Substitutions in a minibinder designed against UPF0178 protein D1F64_03540

The target was the bacterial UPF0178 protein D1F64_03540.

Target sequence: MTEIFVDADACPVKDEVVRVGERHGLVMHFVSNQWMRLDDSPLVKRVIVPDGPDMADDWIVEHIAGADVAITTDIPLAARCMEKAARVLGPTGKPFTEDSIGMALAMRELHQQLRDSGEMMGGNRGFTRQDRSRFLSALENMVQAAKRG

Starting binder sequence: SDRRARKILRLVRRALRNMEKELENGEFDEELFEELIEAIEIVMRMNPELRRMLKKILREFIRKNADDDGDDVKELVRVFRKIIKN

Predicted structure:
Amino acid sequence: MTEIFVDADACPVKDEVVRVGERHGLVMHFVSNQWMRLDDSPLVKRVIVPDGPDMADDWIVEHIAGADVAITTDIPLAARCMEKAARVLGPTGKPFTEDSIGMALAMRELHQQLRDSGEMMGGNRGFTRQDRSRFLSALENMVQAAKRG
Amino acid sequence: SDRRARKILRLVRRALRNMEKELENGEFDEELFEELIEAIEIVMRMNPELRRMLKKILREFIRKNADDDGDDVKELVRVFRKIIKN
Repeated sequence: MTEIFVDADACPVKDEVVRVGERHGLVMHFVSNQWMRLDDSPLVKRVIVPDGPDMADDWIVEHIAGADVAITTDIPLAARCMEKAARVLGPTGKPFTEDSIGMALAMRELHQQLRDSGEMMGGNRGFTRQDRSRFLSALENMVQAAKRG
Repeated sequence: SDRRARKILRLVRRALRNMEKELENGEFDEELFEELIEAIEIVMRMNPELRRMLKKILREFIRKNADDDGDDVKELVRVFRKIIKN
């Protein structure tokens, strides 16, 4: 049965994940090194990991399987989850694919080089209401696809 | 420095190659494209040598994709032509 794994550090869509997961009766693991205020639902599982740069990532990869869905912005974590055949969705509603990972990595490195040269791309793009709506639709579609197999 | 400039141009080329793969697979990410356009516009104003070299990269992209019938590809080509013109 499909389960949802959330890289919960700075995740802006926790409520949206709970809404979709509850509608489908899916267990949801919210993984972080910090305590999180979450819905009291029996489907919502807090997973608190030790401090460390890869502790949450390692926990998610260890437990995720091919029928599951991961929520993250972290490109290396997304790649590791996809190696386990899991589906991965970003909080703005964008699925990760092998090609989109390559583009995202190139852009991350390009942003770094521009920042190091004293240039700034549009700053931190704020999380919008349209992002939230797009995420709900994308997660619904991804969960339905994952349940089919 | 020249090292940073060369790395920036390599990263733009890599982003363009990955975007071409996304287009071939029907997986075009419009928001990453908008971010790439913003980055290209920044590089265009950094210095004349980077501008010249970036224009060459964009012209090659345009030449390679000029006959593609896809709506997304046509839009990319149109945007890059506009950037080179300015």

All structures and binding outcomes described here were predicted computationally, and none came from an experiment.

In round 1, the V12A/D29G variant was expected to bind far less tightly than the starting design. Binder V12, in helix 1, had rested against target L110, and the loop residue D29 had formed a salt bridge with target K94. The variant could not be placed reliably on the target. Reduced hydrophobic contact, the lost charge pair or a more flexible loop could each have contributed, and the starting design remained the incumbent.

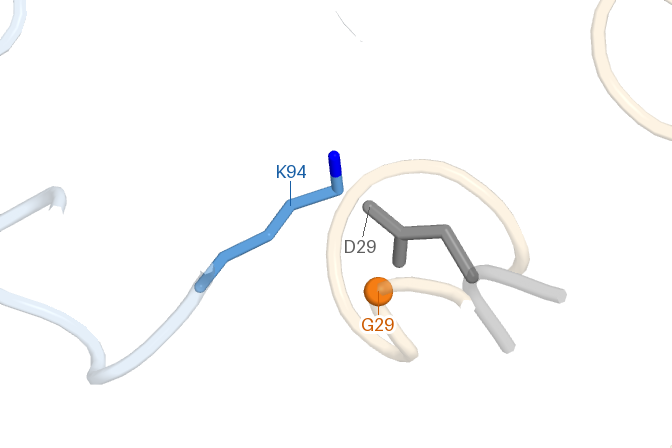
D29G beside target K94, with the old side chain in gray, the new one in orange and target residues in blue. Each close-up shows one of several predicted models, with close polar atoms joined by dashes; some don't hold up in repeat predictions, and the text doesn't count them.

With K21R in round 2, the predicted complex was about as stable as before. The helix 1 lysine had only grazed target D99, whereas arginine formed a salt bridge with it. Such pairs often add little when exposed to water, which may explain the result. K21 was retained.

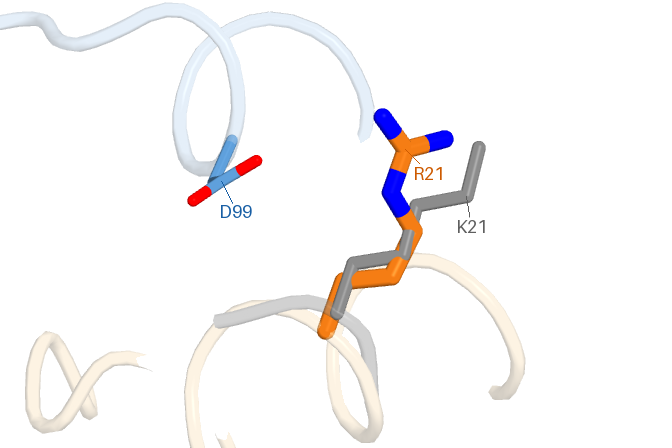
K21R and target D99.

Round 3 tested K7Y and gave no appreciable change in predicted binding. Binder K7, in helix 1, had lain against target Q113. Tyrosine preserved that contact and also reached target E109, forming a hydrogen bond. The added interaction brought no evident advantage, and the substitution was not kept.

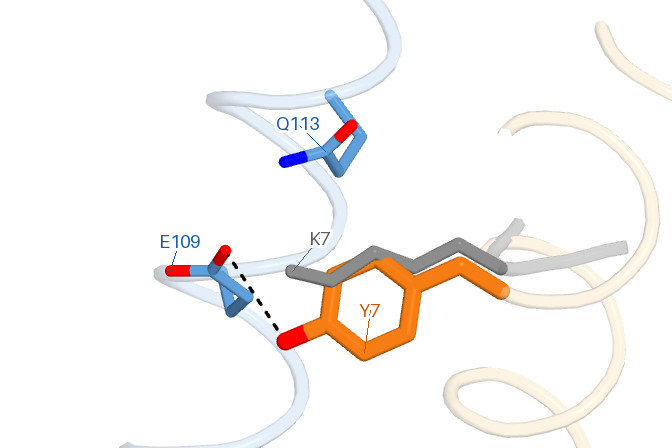
K7Y with target E109 and Q113.

For F33E in round 4, the computed call was no difference. Binder F33, in helix 2, had made no persistent contact with the target, and glutamate only brushed target M103. The position appeared peripheral enough in this design to tolerate a charge. The incumbent was unchanged.

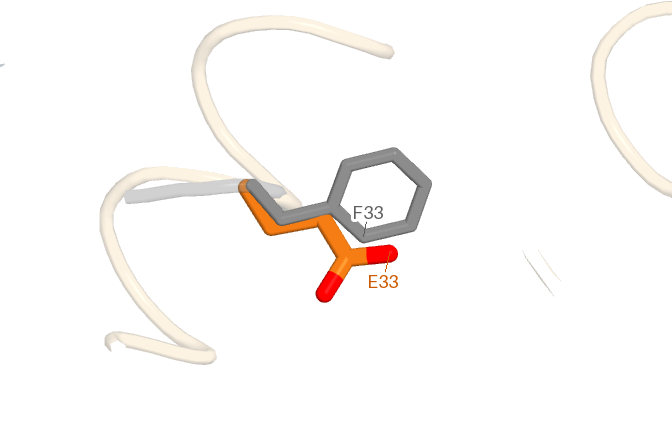
F33E, with no target residue near enough to be drawn.

The D69E variant of round 5 was expected to bind about as well as the incumbent. Neither acid at this binder loop position engaged the target consistently, so lengthening the side chain while preserving its charge presumably had little to affect. D69 was retained.

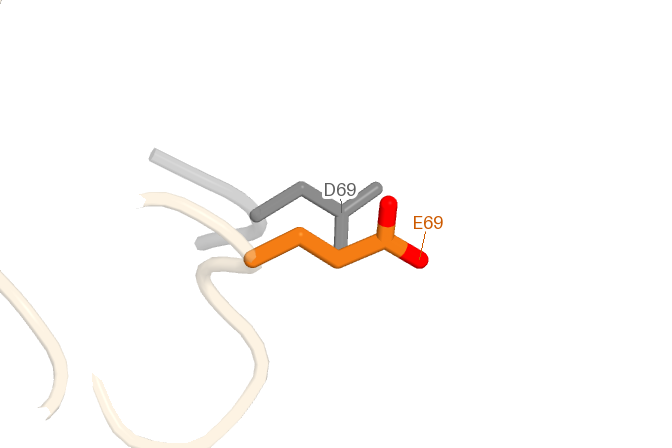
D69E, with no target residue close enough to appear.

After L32H in round 6, the modelled complex held about as well as before. The helix 2 leucine had contacted target M103, and histidine reached both M103 and S100. Binder N18 gained a hydrogen bond to the backbone of target G102, while binder M19 lost contact with M103. These changes may have offset one another, and histidine was not adopted.

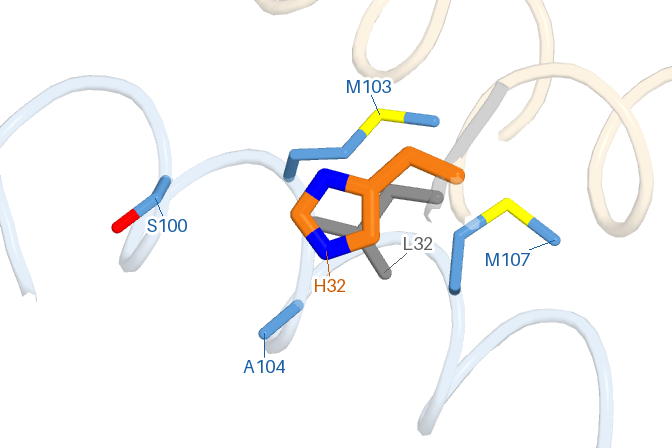
L32H among target S100, M103, A104 and M107.

Round 7 combined R4Y with E35D and gave a worse predicted binder. In helix 1, R4 had hydrogen-bonded to target Q113, lain against D116 and S117, and formed a salt bridge with D116. Tyrosine kept only a glancing contact with Q113. In helix 2, both acids at binder position 35 made only marginal contacts, including with target M107 and M121. Loss of the arginine's interactions was the likelier cause, although it was not tested alone. Both substitutions were discarded.

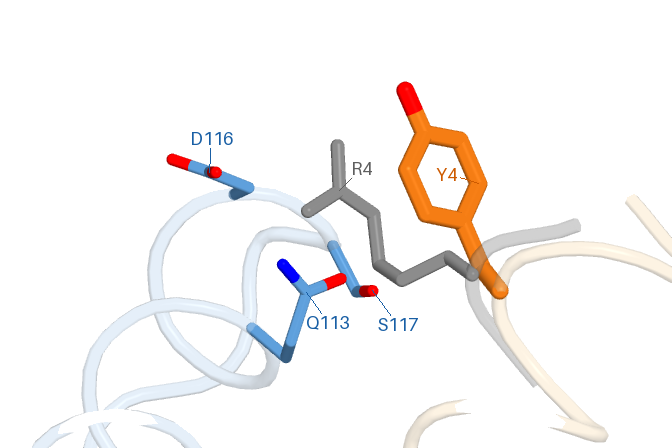
R4Y with target Q113, D116 and S117.

The prediction for E27Q in round 8 was no difference. Binder E27, in a loop, had hydrogen-bonded to target T97 while lying near the similarly charged target D99. Glutamine kept the bond, settled against T97 and removed the like-charge pairing. Any repulsion had apparently been minor, and E27 stayed.

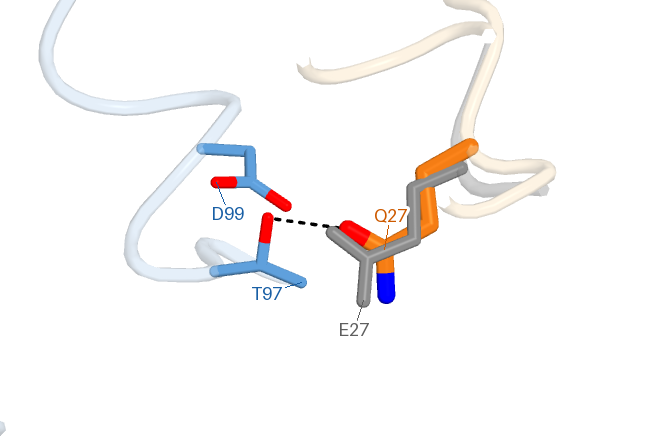
E27Q with target T97 and D99.

In round 9, the E22N variant was expected to match the incumbent in affinity. Both side chains at this helix 1 position lay against target D99. Elsewhere, binder N18 gained a hydrogen bond to the target G102 backbone, binder K21 paired with D99, and binder L32 reached target M107. Neither these contacts nor removal of the charge yielded a net benefit, and asparagine was not kept.

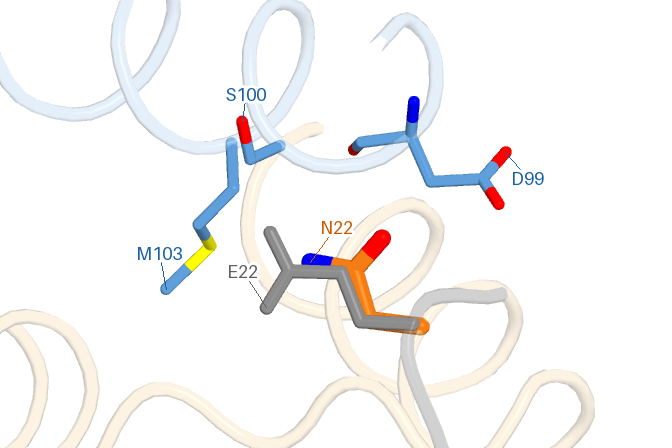
E22N near target D99, S100 and M103.

Owing to V43K in round 10, the predicted complex weakened sharply. Binder V43, in helix 2, had made only slight contact with target L114, yet with lysine no dependable binding arrangement emerged. A long, charged side chain may have been incompatible with the nonpolar surroundings or disturbed the binder's own fold. The sparse original contact did not by itself explain so large an effect. V43 was retained.

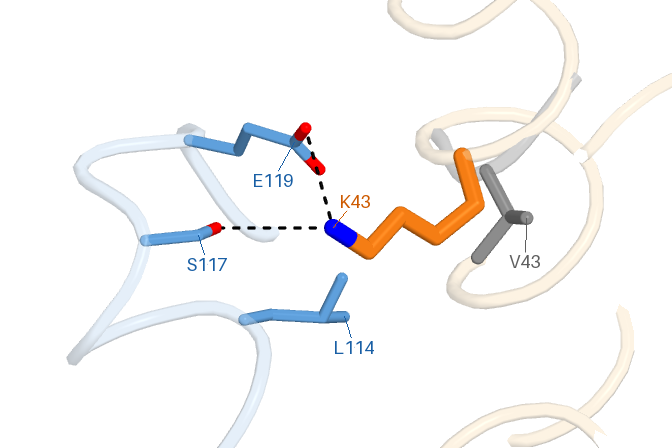
V43K near target L114, S117 and E119.

Round 11 introduced I8F, with essentially no change in predicted binding. The helix 1 isoleucine had skimmed target L110, Q113 and L114, and the larger ring pressed against them. Binder L11 and L32 gained contact with target Q113 and M107, respectively, but binder R4 lost its hydrogen bond to Q113 and its close fit against D116. Filling this space seemed to come at a neighbor's expense, and I8 stayed.

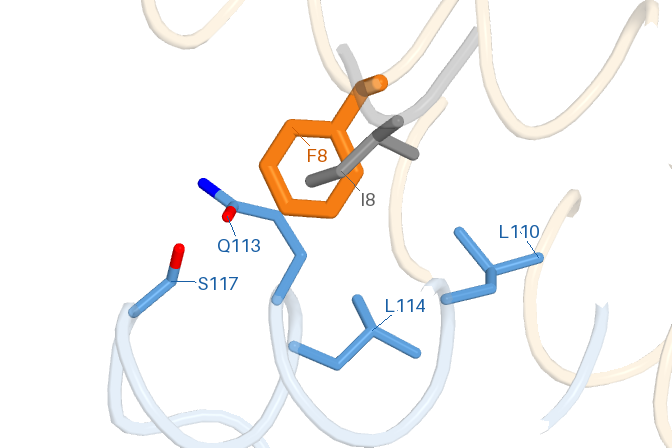
I8F with target L110, Q113, L114 and S117.

For E22M and E38R together in round 12, the computed call was better. In helix 1, methionine extended the contact at position 22 from target D99 to S100 and M103. In helix 2, E38 had lain against target M121 and hydrogen-bonded to the G122 backbone, whereas arginine only grazed M121. Binder L32, F33 and M46 gained contact with target M107, M103 and L114, respectively, while binder A15 loosened from M103. Broader nonpolar coverage was a plausible explanation, particularly as removing the charge with E22N had not helped, but neither substitution was isolated. The double variant became the incumbent.

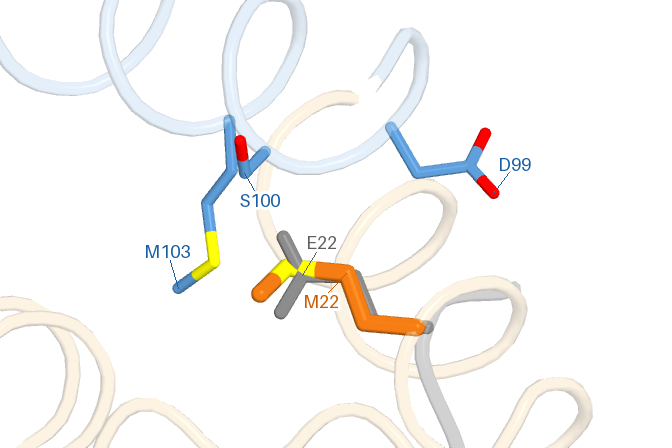
E22M with target D99, S100 and M103.

Round 13 returned to K7Y, and the variant was expected to bind about as tightly as the new incumbent. Tyrosine again kept the lysine's contact with target Q113 and added a hydrogen bond to target E109. The agreement between backgrounds suggested that this extra bond contributed little, and K7 was retained.

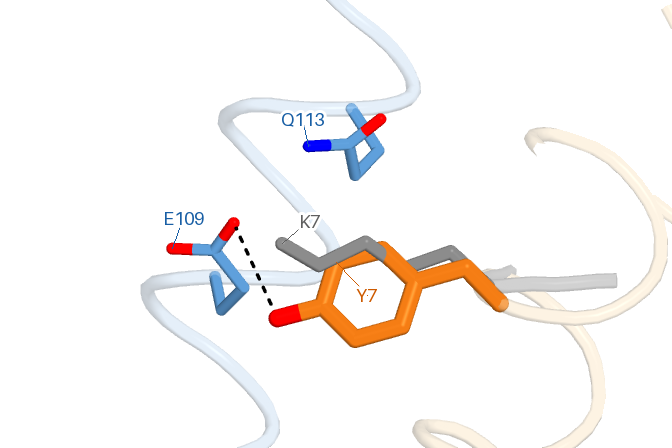
K7Y beside target E109 and Q113.

With R14Q and N18A in round 14, the modelled complex remained about as strong. Both positions lay in helix 1. Glutamine preserved the arginine's contact with target A106, and alanine kept the asparagine's contact with target M103 but not G102. Neither the charge at 14 nor the amide at 18 appeared essential. The pair was not carried forward.

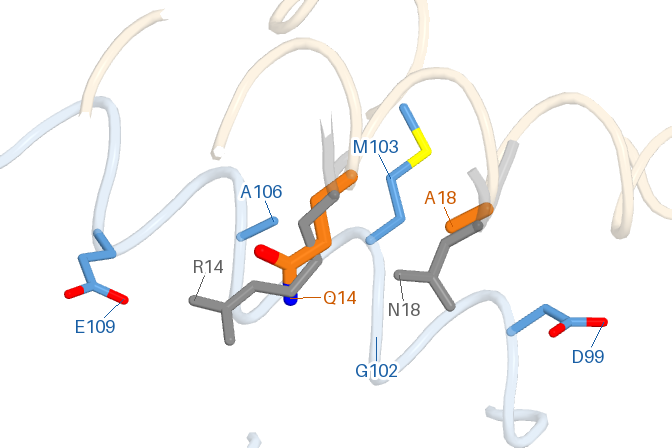
R14Q and N18A with target D99, G102, M103, A106 and E109.

Round 15 paired A15F with R38I and produced a poorer predicted binder. In helix 1, phenylalanine turned the alanine's faint contacts with target M103, A106 and M107 into close ones. Position 38 exchanged a marginal contact with target M121 for one with M120. Binder R4 gained a hydrogen bond to the target Q113 backbone and binder E35 reached M107. However, binder V12 lost target L110, and binder N25 and E27 lost their hydrogen bonds to target D99 and T97. The ring may have wedged the surfaces apart, although R38I could also have contributed. Both were rejected.

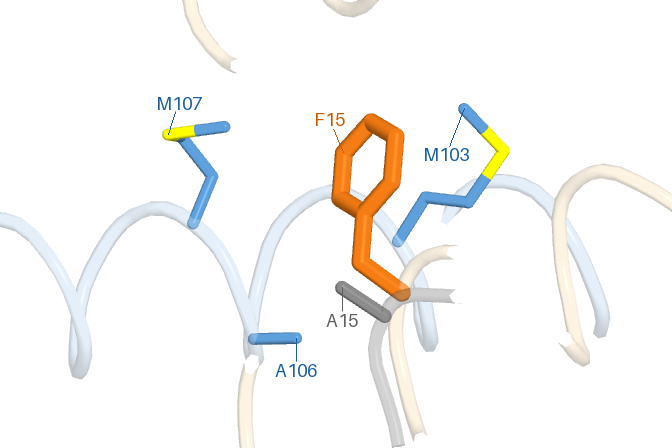
A15F with target M103, A106 and M107.

The prediction for E31D in round 16 was better binding. In helix 2, aspartate formed the same salt bridges with target K94 and R125 as glutamate had, and likewise lay against R125. The contacts therefore did not explain the gain, although a shorter side chain might sacrifice less freedom when held in this basic patch. E31D joined E22M and E38R in the incumbent.

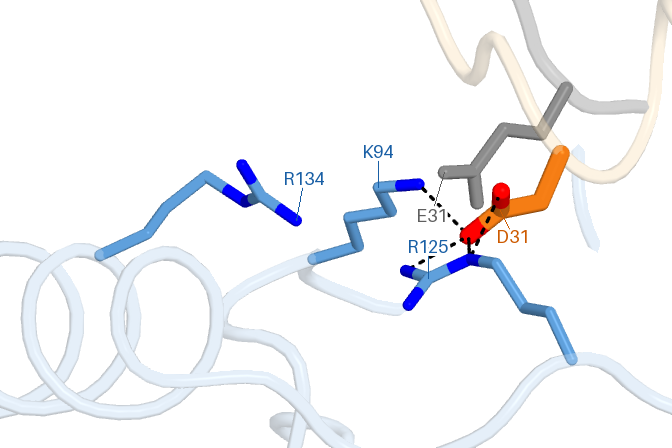
E31D with target K94, R125 and R134.

In round 17, the K7R/L11T variant was expected to bind about as well as the incumbent. Within helix 1, arginine loosened the contact of position 7 with target Q113. Threonine kept the leucine's contacts with target E109 and L110, reached A106 and hydrogen-bonded to Q113. Meanwhile, binder R4 lost its bond to Q113 and its close fit against D116, and binder I8 lost target L110. Gains and losses apparently balanced, and neither substitution was kept.

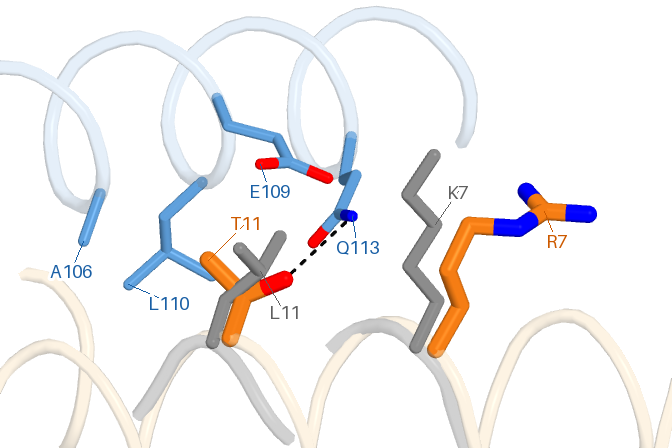
K7R and L11T with target A106, E109, L110 and Q113.

Following N18P and E30F in round 18, the predicted complex weakened. Proline kept the asparagine's contacts with target G102 and M103 and added D99, but it lacks a backbone amide hydrogen and may have distorted helix 1. In helix 2, phenylalanine abolished the salt bridges from binder E30 to target K94 and R134. Binder R14 and M46 also lost contact with target A106 and L114, respectively. Either substitution could have been responsible, and both were discarded.

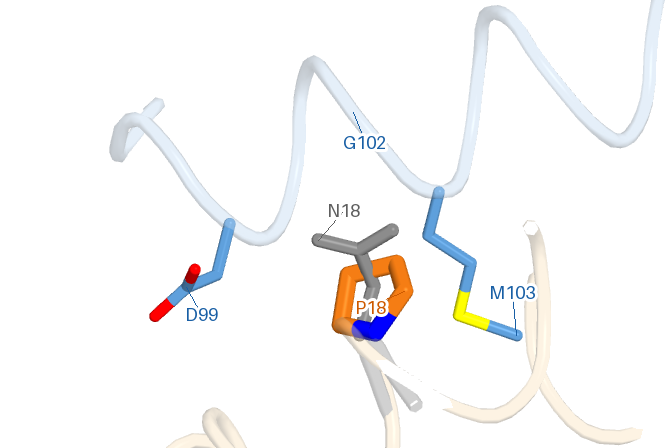
N18P with target D99, G102 and M103.

The best design overall was the round 16 variant, carrying E22M, E38R and E31D. It was predicted to bind far better than the starting design, and its interface was modelled with confidence.

Final binder sequence: SDRRARKILRLVRRALRNMEKMLENGEFDEDLFEELIRAIEIVMRMNPELRRMLKKILREFIRKNADDDGDDVKELVRVFRKIIKN

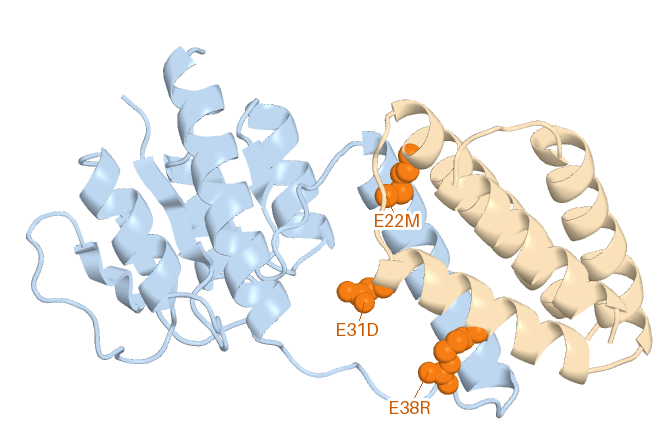
The whole final complex, with the target in pale blue, the binder in pale orange and side chains differing from the start as orange spheres.

Taken together, the predictions favored a binder that covered the target's nonpolar surface with hydrophobic side chains from helices 1 and 2. Binder M19, M22, L32, F33 and L36 surrounded target M103, binder I8, L11, V12 and A39 covered target L110, and binder I42 and M46 met target L114 and E119. Polar contacts flanked this surface. The favored design placed acids at binder positions 29 to 31 against target K94, R125 and R134, with aspartate preferred to glutamate at 31. It also kept an arginine at 4 opposite target D116, and hydrogen-bonding side chains at 25 and 27 for target D99 and T97.

The clearest single substitution to avoid was lysine in place of the small hydrophobic residue at binder position 43. Less certainly, because each was tested with another substitution, the predictions argued against shrinking V12, removing the charge of R4, D29 or E30, adding bulk at A15, or placing proline at 18. Binder positions 7, 11, 14, 21 and 69 tolerated the changes tried, and an extra hydrogen bond or salt bridge at 7 or 21 did not improve predicted binding.